# Fitting a minibinder to a Thermococcus DUF835 protein

The site on this DUF835 domain-containing protein from Thermococcus poses a problem of mixed chemistry. Its helices present a tryptophan and other nonpolar side chains among arginines, a lysine and acidic residues. A binder must cover the greasy surface without depriving the neighboring charges of water or polar partners.

Target sequence: MALVLRRKTSNQGPVVDYRELDRLLAQGGYKKLLITRQPIINSAPSDVVPIWVSKAEHPKAVKPTDLHILESIIWRELQNGTKSVILDALEYLMIENGVERALRFVGKLRDMAILTGATFYVTVSEGIDEKTRAMLRRIVE

Starting binder, 72 residues: QTDKELAKEFLEAFKDPKAFKKFAKDFKKRYKGYKGFESQLSYLRFLAKSDDDDLDVDYISFPLKSFFEENQ

Folding the sequences together gives this model.
Amino acid sequence: MALVLRRKTSNQGPVVDYRELDRLLAQGGYKKLLITRQPIINSAPSDVVPIWVSKAEHPKAVKPTDLHILESIIWRELQNGTKSVILDALEYLMIENGVERALRFVGKLRDMAILTGATFYVTVSEGIDEKTRAMLRRIVE
Amino acid sequence: QTDKELAKEFLEAFKDPKAFKKFAKDFKKRYKGYKGFESQLSYLRFLAKSDDDDLDVDYISFPLKSFFEENQ
């Protein structure tokens, strides 16, 4: 009996519209890591660990240019039972680091998730041009 | 600091597979049994295989500092 490989549909990949964020966060039963511009440190659901990306001088803020800090935190959380990584700050990271460096960072996060068996999502808006969106899909899909 | 010294050892070794194998063996000898040992070693292996030209002492010492603080 031969295995039939199913064709992946275009809306099942890790690149998701920003409006899907609430749906992703509402999925219960597993710990999620959310990299976000929003300072939701005190208001995050109990199964969501937020990482706030901001230039604000605050103990909980990670500067958008400190990609090595983000990477270290994400790896540690993946080793501590996190089952999903959701990057909701890509466009901000692109502005602050440049597109190429931000996309390399995304590729690292995807690789970390694969190595640990976690799911990876990155949110995008209509503000990302088609060339950049195509490059992003090639990195993460 | 121990984290910075270890980060320098990593940076001297990570591009040469033979040198990194020695680094990993020595790391295991020194820190096996520490909380988070497997996670930290696997992260160093991940970084050693990356194409990231931006690895420097601060990059490597940050996770090592956390590792040592966890075992105080």
């Amino acid at each position: 009996m031969a295995l039939v490989l199913r064709r992946k549909t275009s809306n099942q990949g890790p690149v998701v519209d920003y409006r899907e964020l609430d749906r992703l966060l509402a999925q219960g039963g597993y710990k999620k890591l959310l990299i976000t511009r929003q300072p939701i440190i005190n208001s995050a659901p109990s199964d969501v660990v937020p990482i706030w990306v901001s230039k604000a001088e605050h103990p909980k803020a990670v500067k958008p240019t400190d990609l090595h800090i983000l990477e270290s935190i994400i790896w540690r959380e993946l080793q501590n039972g996190t089952k999903s990584v959701i990057l909701d700050a890509l466009e901000y990271l692109m502005i602050e680091n440049g597109v190429e460096r931000a996309l390399r960072f995304v590729g690292k996060l995807r690789d970390m998730a694969i190595l640990t068996g976690a799911t990876f999502y990155v949110t995008v808006s209509e503000g990302i041009d088609e060339k950049t969106r195509a490059m992003l899909r090639r990195i993460v899909e | 600091q121990t984290d910075k010294e270890l980060a320098k050892e990593f940076l001297e070794a990570f591009k040469d597979p033979k040198a990194f194998k020695k680094f990993a063996k020595d790391f295991k000898k020194r820190y096996k049994g520490y909380k988070g040992f497997e996670s930290q070693l696997s992260y160093l292996r991940f970084l050693a295989k990356s194409d990231d030209d931006d690895l420097d002492v601060d990059y490597i010492s940050f996770p090592l500092k956390s590792f040592f603080e966890e075992n105080q």

Every structure and binding outcome here is a computer prediction, and none has been measured in an assay.

At the start, binder helix 3 lays Y43 and F46 against target W75. Helix 4 meets target H68, I69, E71 and S72, and the loop between the helices offers D52 and D54 to target K108 and R101. Each design is made from the current lead, the best so far, and compared with it.

## Design 1: Y59F

Problem: Would Y59F help or hurt the predicted interaction with the target?

Solution: Hurt, badly. Binder Y59, in helix 4, rests against target H68 and hydrogen-bonds to E71 and K108. Phenylalanine keeps the ring but lacks the hydroxyl, and the variant has no reliable bound structure. Those target charges probably need a polar partner. The starting binder remains the lead.

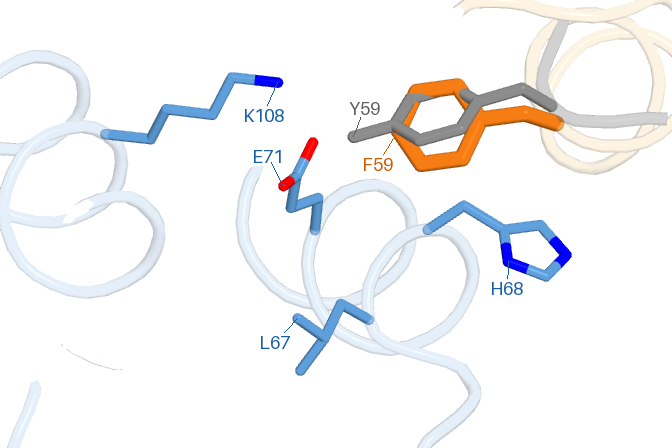
Y59F laid onto the lead's pose near target H68, E71 and K108, with the old side chain gray, the new one orange and target residues blue. In every panel, a dashed line is a polar contact in that particular model; a bond that most other predictions lack is treated as absent in the text.

## Design 2: G33D/F46Y

Problem: With G33D/F46Y, is modelled binding tightened or loosened?

Solution: Greatly loosened, by the look of it. Binder G33 is a loop residue with no lasting target contact, whereas F46 lies against target W75, D111, M112 and L115. The variant finds no convincing placement. A hydroxyl may be costly to bury in that largely nonpolar patch, though losing the flexible glycine could also matter. Neither replacement is kept.

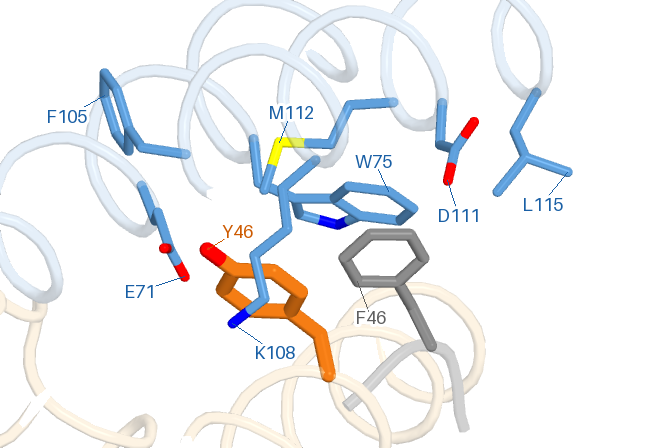
F46Y laid onto the lead's pose among target W75, D111, M112 and L115.

## Design 3: Y43M/F46I

Problem: Would swapping the current lead for the Y43M/F46I variant improve predicted binding?

Solution: Yes, an improvement. Both positions are in binder helix 3. Y43 touches target E71, S72 and W75; M43 exchanges S72 for the nonpolar M112. I46 keeps the partners of F46 and adds K108.

Elsewhere, binder L47 and S50 settle against target K108, and D52 escapes the like charge of target E71. Binder S39 trades a hydrogen bond to W75 for packing against it. Slimmer aliphatic side chains may let the helix sit more snugly, but the credit cannot be divided between them. This becomes the lead.

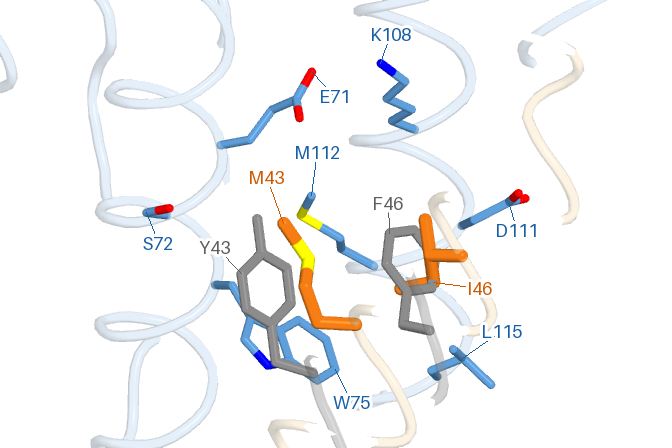
Y43M and F46I beside target E71, W75, K108, M112 and L115.

## Design 4: I46Y/D52S

Problem: Is the I46Y/D52S variant predicted to be better, worse or tied?

Solution: Much worse. Tyrosine puts a polar-tipped ring where binder I46 fits against target W75, M112 and L115. Serine removes the loop charge with which D52 forms salt bridges to target R104 and K108. Either could explain why no dependable complex emerges, and the lead is unchanged.

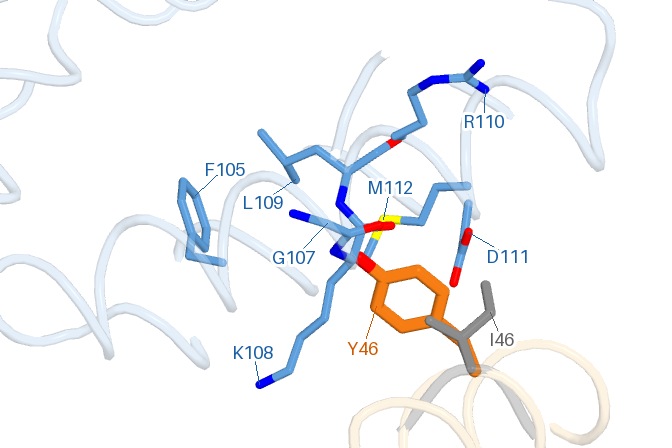
I46Y laid onto the lead's pose near target K108, D111 and M112.

## Design 5: L47E/S50K

Problem: Is there any predicted binding benefit from L47E/S50K?

Solution: None. It is a serious liability. Binder L47 and S50, in helix 3, both lean on target K108, and the charged pair leaves the binder without a credible position. K50 may be repelled by K108, while E47 could attract that lysine yet clash in charge with target E71. Both replacements are dropped.

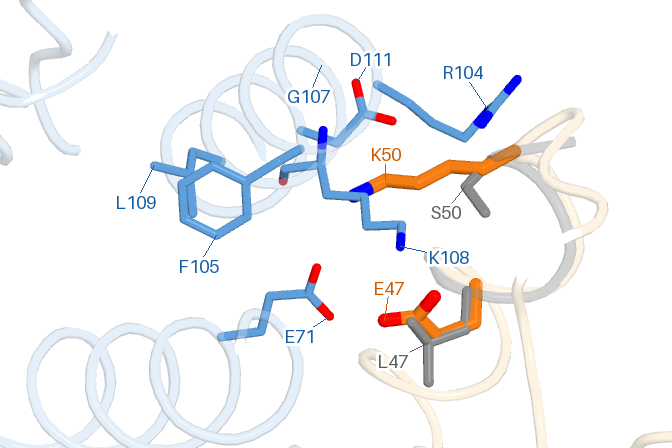
L47E and S50K laid onto the lead's pose near target E71, R104 and K108.

## Design 6: S42L/S50E

Problem: Does S42L/S50E help or hurt the computed interaction?

Solution: It hurts severely. Binder S42 touches target W75, and S50 touches K108. Leucine beside a tryptophan and glutamate beside a lysine both sound reasonable, yet the docking becomes uncertain. These helix 3 positions may have room only for small side chains, although neither is tested alone. The lead keeps both serines.

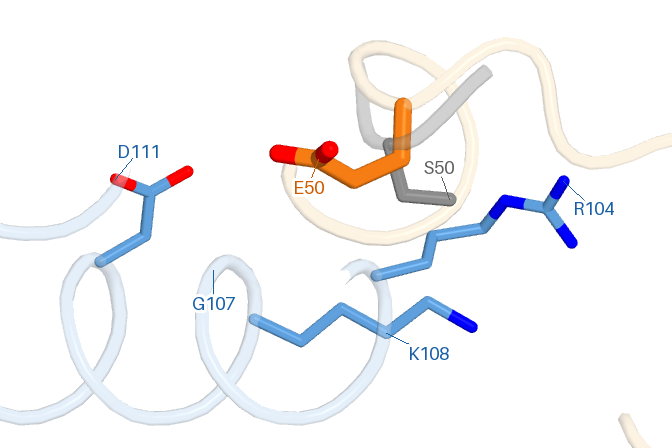
S50E beside target R104, K108 and D111.

## Design 7: Y59F

Problem: In the lead carrying M43 and I46, does Y59F tighten or loosen predicted binding?

Solution: It appears to loosen it sharply. Binder Y59 packs against target H68 and E71 and still hydrogen-bonds to E71 and K108. With phenylalanine there is again no trustworthy complex, so the repacked helix 3 apparently cannot make up for the missing hydroxyl. Y59 stays.

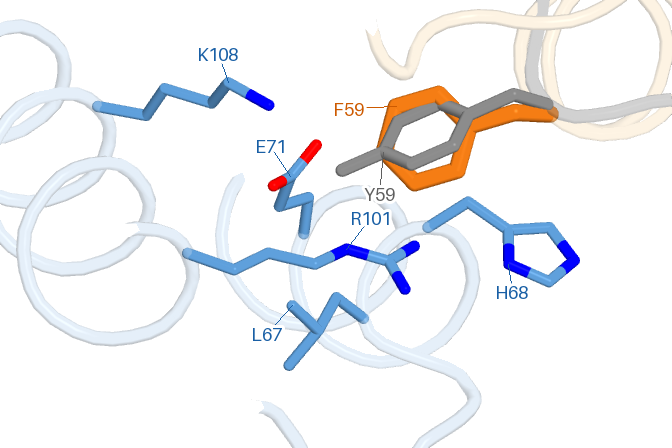
Y59F laid onto the lead's pose among target H68, E71, R101 and K108.

## Design 8: F14R/Y59F

Problem: Would trading the current lead for F14R/Y59F improve modelled binding?

Solution: No, a major setback. Binder F14, in helix 1, makes no consistent contact with the target, while Y59F again removes the hydrogen bonds to target E71 and K108. No settled binding mode appears. Y59F does this unaided, so we learn little about R14 except that it offers no rescue. The lead stands.

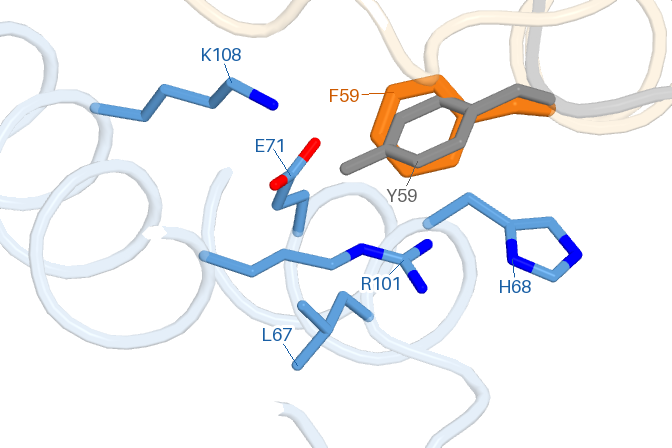
Y59F laid onto the lead's pose, with target L67, H68, E71 and K108.

## Design 9: F62Y

Problem: How would you tag the prediction for F62Y: better, worse or tie?

Solution: Better. In binder helix 4, Y62 lies against target H68, I69 and S72, just as F62 does. Binder D51 loses a backbone hydrogen bond to target R104, so the contacts do not explain the gain. A hydroxyl may simply suit this partly polar surface. F62Y joins the lead.

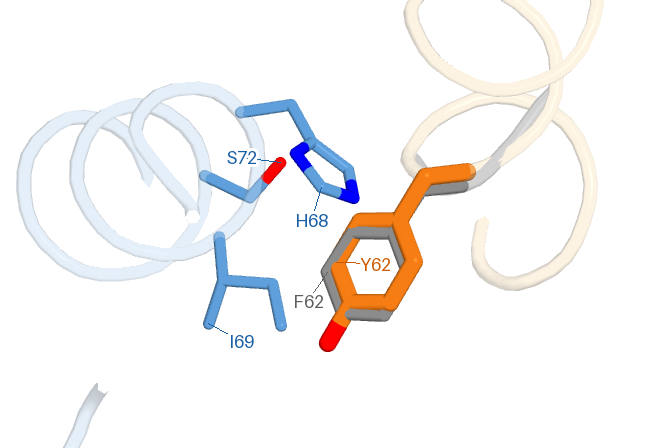
F62Y against target H68, I69 and S72.

## Design 10: D58K

Problem: Should we expect any binding benefit from D58K?

Solution: None, and the predicted cost is large. Binder D58, in helix 4, only grazes target H68, yet with lysine the binder cannot be placed reliably. So faint a contact explains little. The charge reversal might disturb the binder itself or weaken its attraction to a site rich in basic residues. D58 is retained.

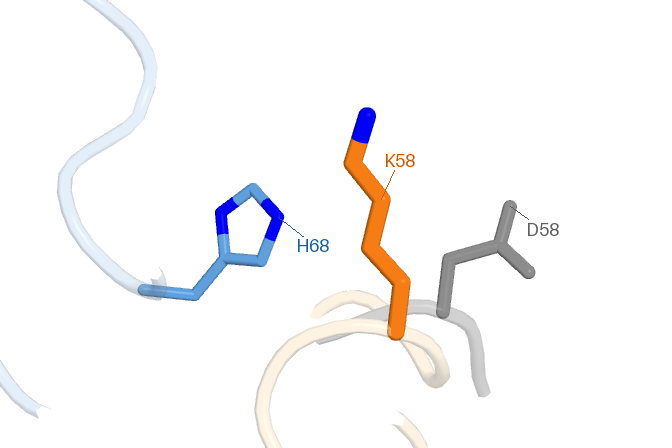
D58K laid onto the lead's pose beside target H68.

## Design 11: M43W/D52E

Problem: Would M43W/D52E help or hurt binding in the model?

Solution: Hurt, by a wide margin. Binder M43 fits against target E71, W75 and M112, where a rigid double ring may be too bulky. E52 preserves the charge of D52 but lengthens its reach, possibly misaligning the salt bridges to target R104 and K108. With no convincing complex, the effects cannot be separated, and neither replacement is adopted.

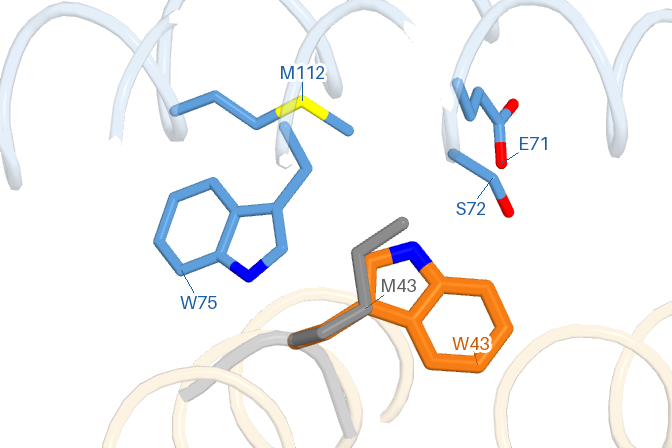
M43W laid onto the lead's pose among target E71, S72, W75 and M112.

## Design 12: D52G/Y59F

Problem: With D52G/Y59F, is the predicted hold on the target tighter or looser?

Solution: Far looser, it seems. Glycine removes the binder loop's salt bridges to target R104 and K108, and phenylalanine removes the hydrogen bonds to E71 and K108. The bound arrangement is no longer well defined. Because Y59F is so damaging alone, the cost of D52G remains unknown. The lead carries on unchanged.

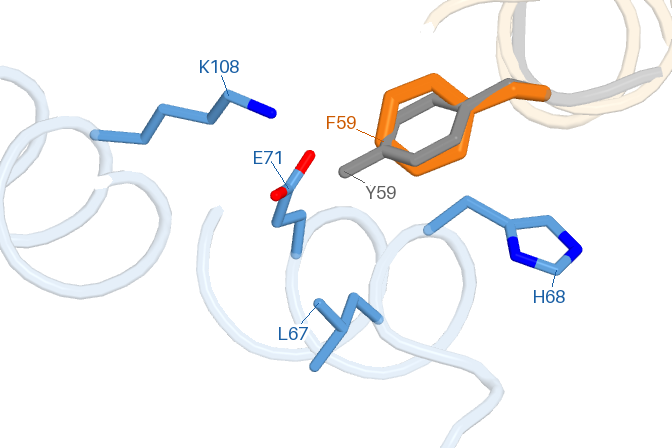
Y59F laid onto the lead's pose next to target H68, E71 and K108.

## Design 13: L47G

Problem: Would exchanging the current lead for the L47G variant improve expected binding?

Solution: No, it is a large step back. Binder L47 packs against target K108, and the glycine variant yields no credible complex. Glycine offers no side chain to cover the lysine and also tends to destabilize helices, so packing and folding may both suffer. L47 stays in the lead.

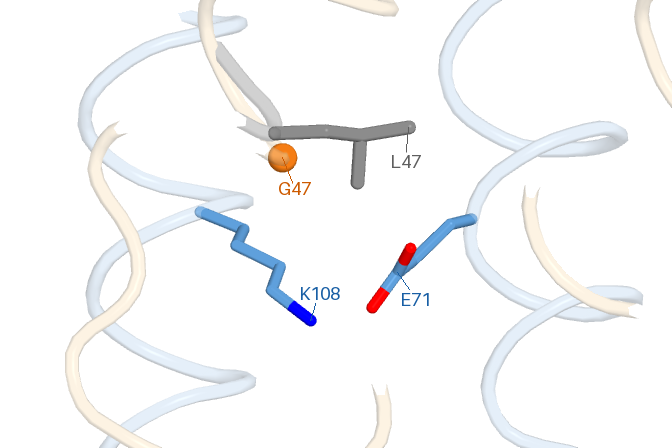
L47G laid onto the lead's pose near target E71 and K108.

## Design 14: M43R/D54W

Problem: Does M43R/D54W come out better, worse or tied in the prediction?

Solution: Far worse. Arginine could in principle pair with target E71, but it brings a charge to where binder M43 meets W75 and M112. In the loop, tryptophan removes the salt bridges from D54 to target R101 and R104. Either may account for the uncertain placement, and both are discarded.

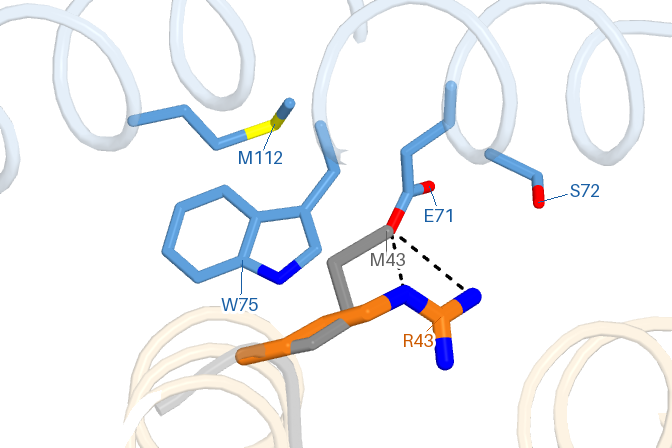
M43R beside target E71, S72, W75 and M112.

## Design 15: L47Q/Y59R

Problem: Does L47Q/Y59R bring any binding benefit in the model?

Solution: Yes, a predicted benefit. Binder R59 still rests on target H68 but gives up the tyrosine's hydrogen bonds to E71 and K108. Binder Q47 takes over that role from helix 3, while packing against K108 as leucine does.

A glutamine amide can both donate and accept hydrogen bonds, which suits an acid next to a base. Taken with Y59F, this suggests that the target's charged pair needs a polar partner, which can come from either helix. Neither replacement is tested alone, and both enter the lead.

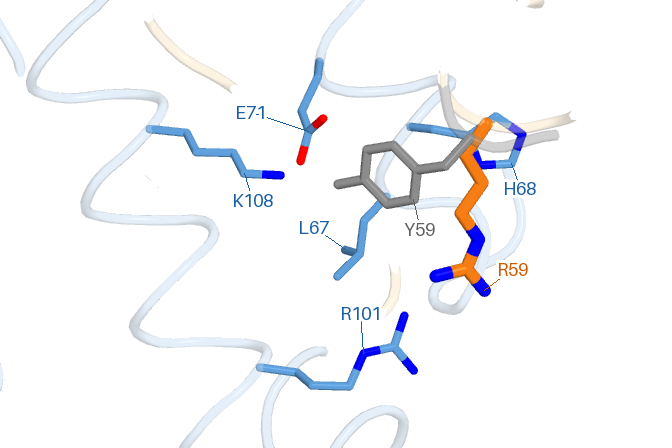
Y59R near target H68, E71, R101 and K108.

## Design 16: I46Y

Problem: Would I46Y on its own help or hurt the predicted interaction?

Solution: Hurt, heavily. Binder I46 nestles among target W75, K108, D111, M112 and L115, and tyrosine leaves no dependable bound structure. Here the replacement alone is responsible. Since phenylalanine is tolerated in the starting binder, the hydroxyl's polarity or added length is a likelier cause than the ring. I46 is kept.

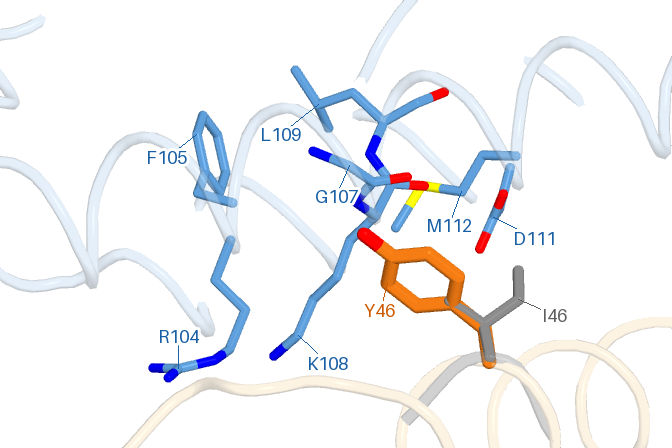
I46Y laid onto the lead's pose near target K108, D111 and M112.

## What this target wants from a binder

The best binder overall is design 15, which carries Y43M/F46I/L47Q/Y59R/F62Y. It is predicted to bind far better than the start, and its interface is modelled with confidence.

Final sequence: QTDKELAKEFLEAFKDPKAFKKFAKDFKKRYKGYKGFESQLSMLRIQAKSDDDDLDVDRISYPLKSFFEENQ

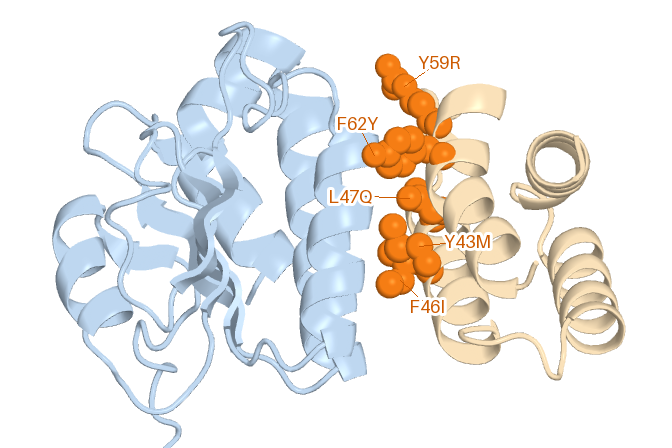
The whole final complex, with the target pale blue, the binder pale orange and the side chains that differ from the start as orange spheres.

The predictions favor aliphatic side chains on binder helix 3, with M43 and I46 covering target W75 and M112, and I46 reaching L115. Small serines flank them: S39 hydrogen-bonds to target W75, S42 packs against it, and S50 lies against R104 and K108. On helix 4, tyrosine is preferred to phenylalanine at position 62, over target H68, I69 and S72.

They also favor a neutral hydrogen-bonding partner for target E71 and K108, supplied by binder Y59 or, in the best design, by Q47 with R59 resting on H68. Complementary charges complete the interface: binder D52 pairs with target R104 and K108, D54 with R101, and K49 with D111. The separate worth of these salt bridges is untested.

The clearest things to avoid, by these predictions, are tyrosine at binder position 46, glycine at 47, lysine at 58, and removing the hydroxyl at 59 with no other polar group to take its place. Tryptophan or arginine at 43, leucine at 42, glutamate at 47, a charge at 50 and replacements of D52 or D54 also look unfavorable, though each appears only alongside another change.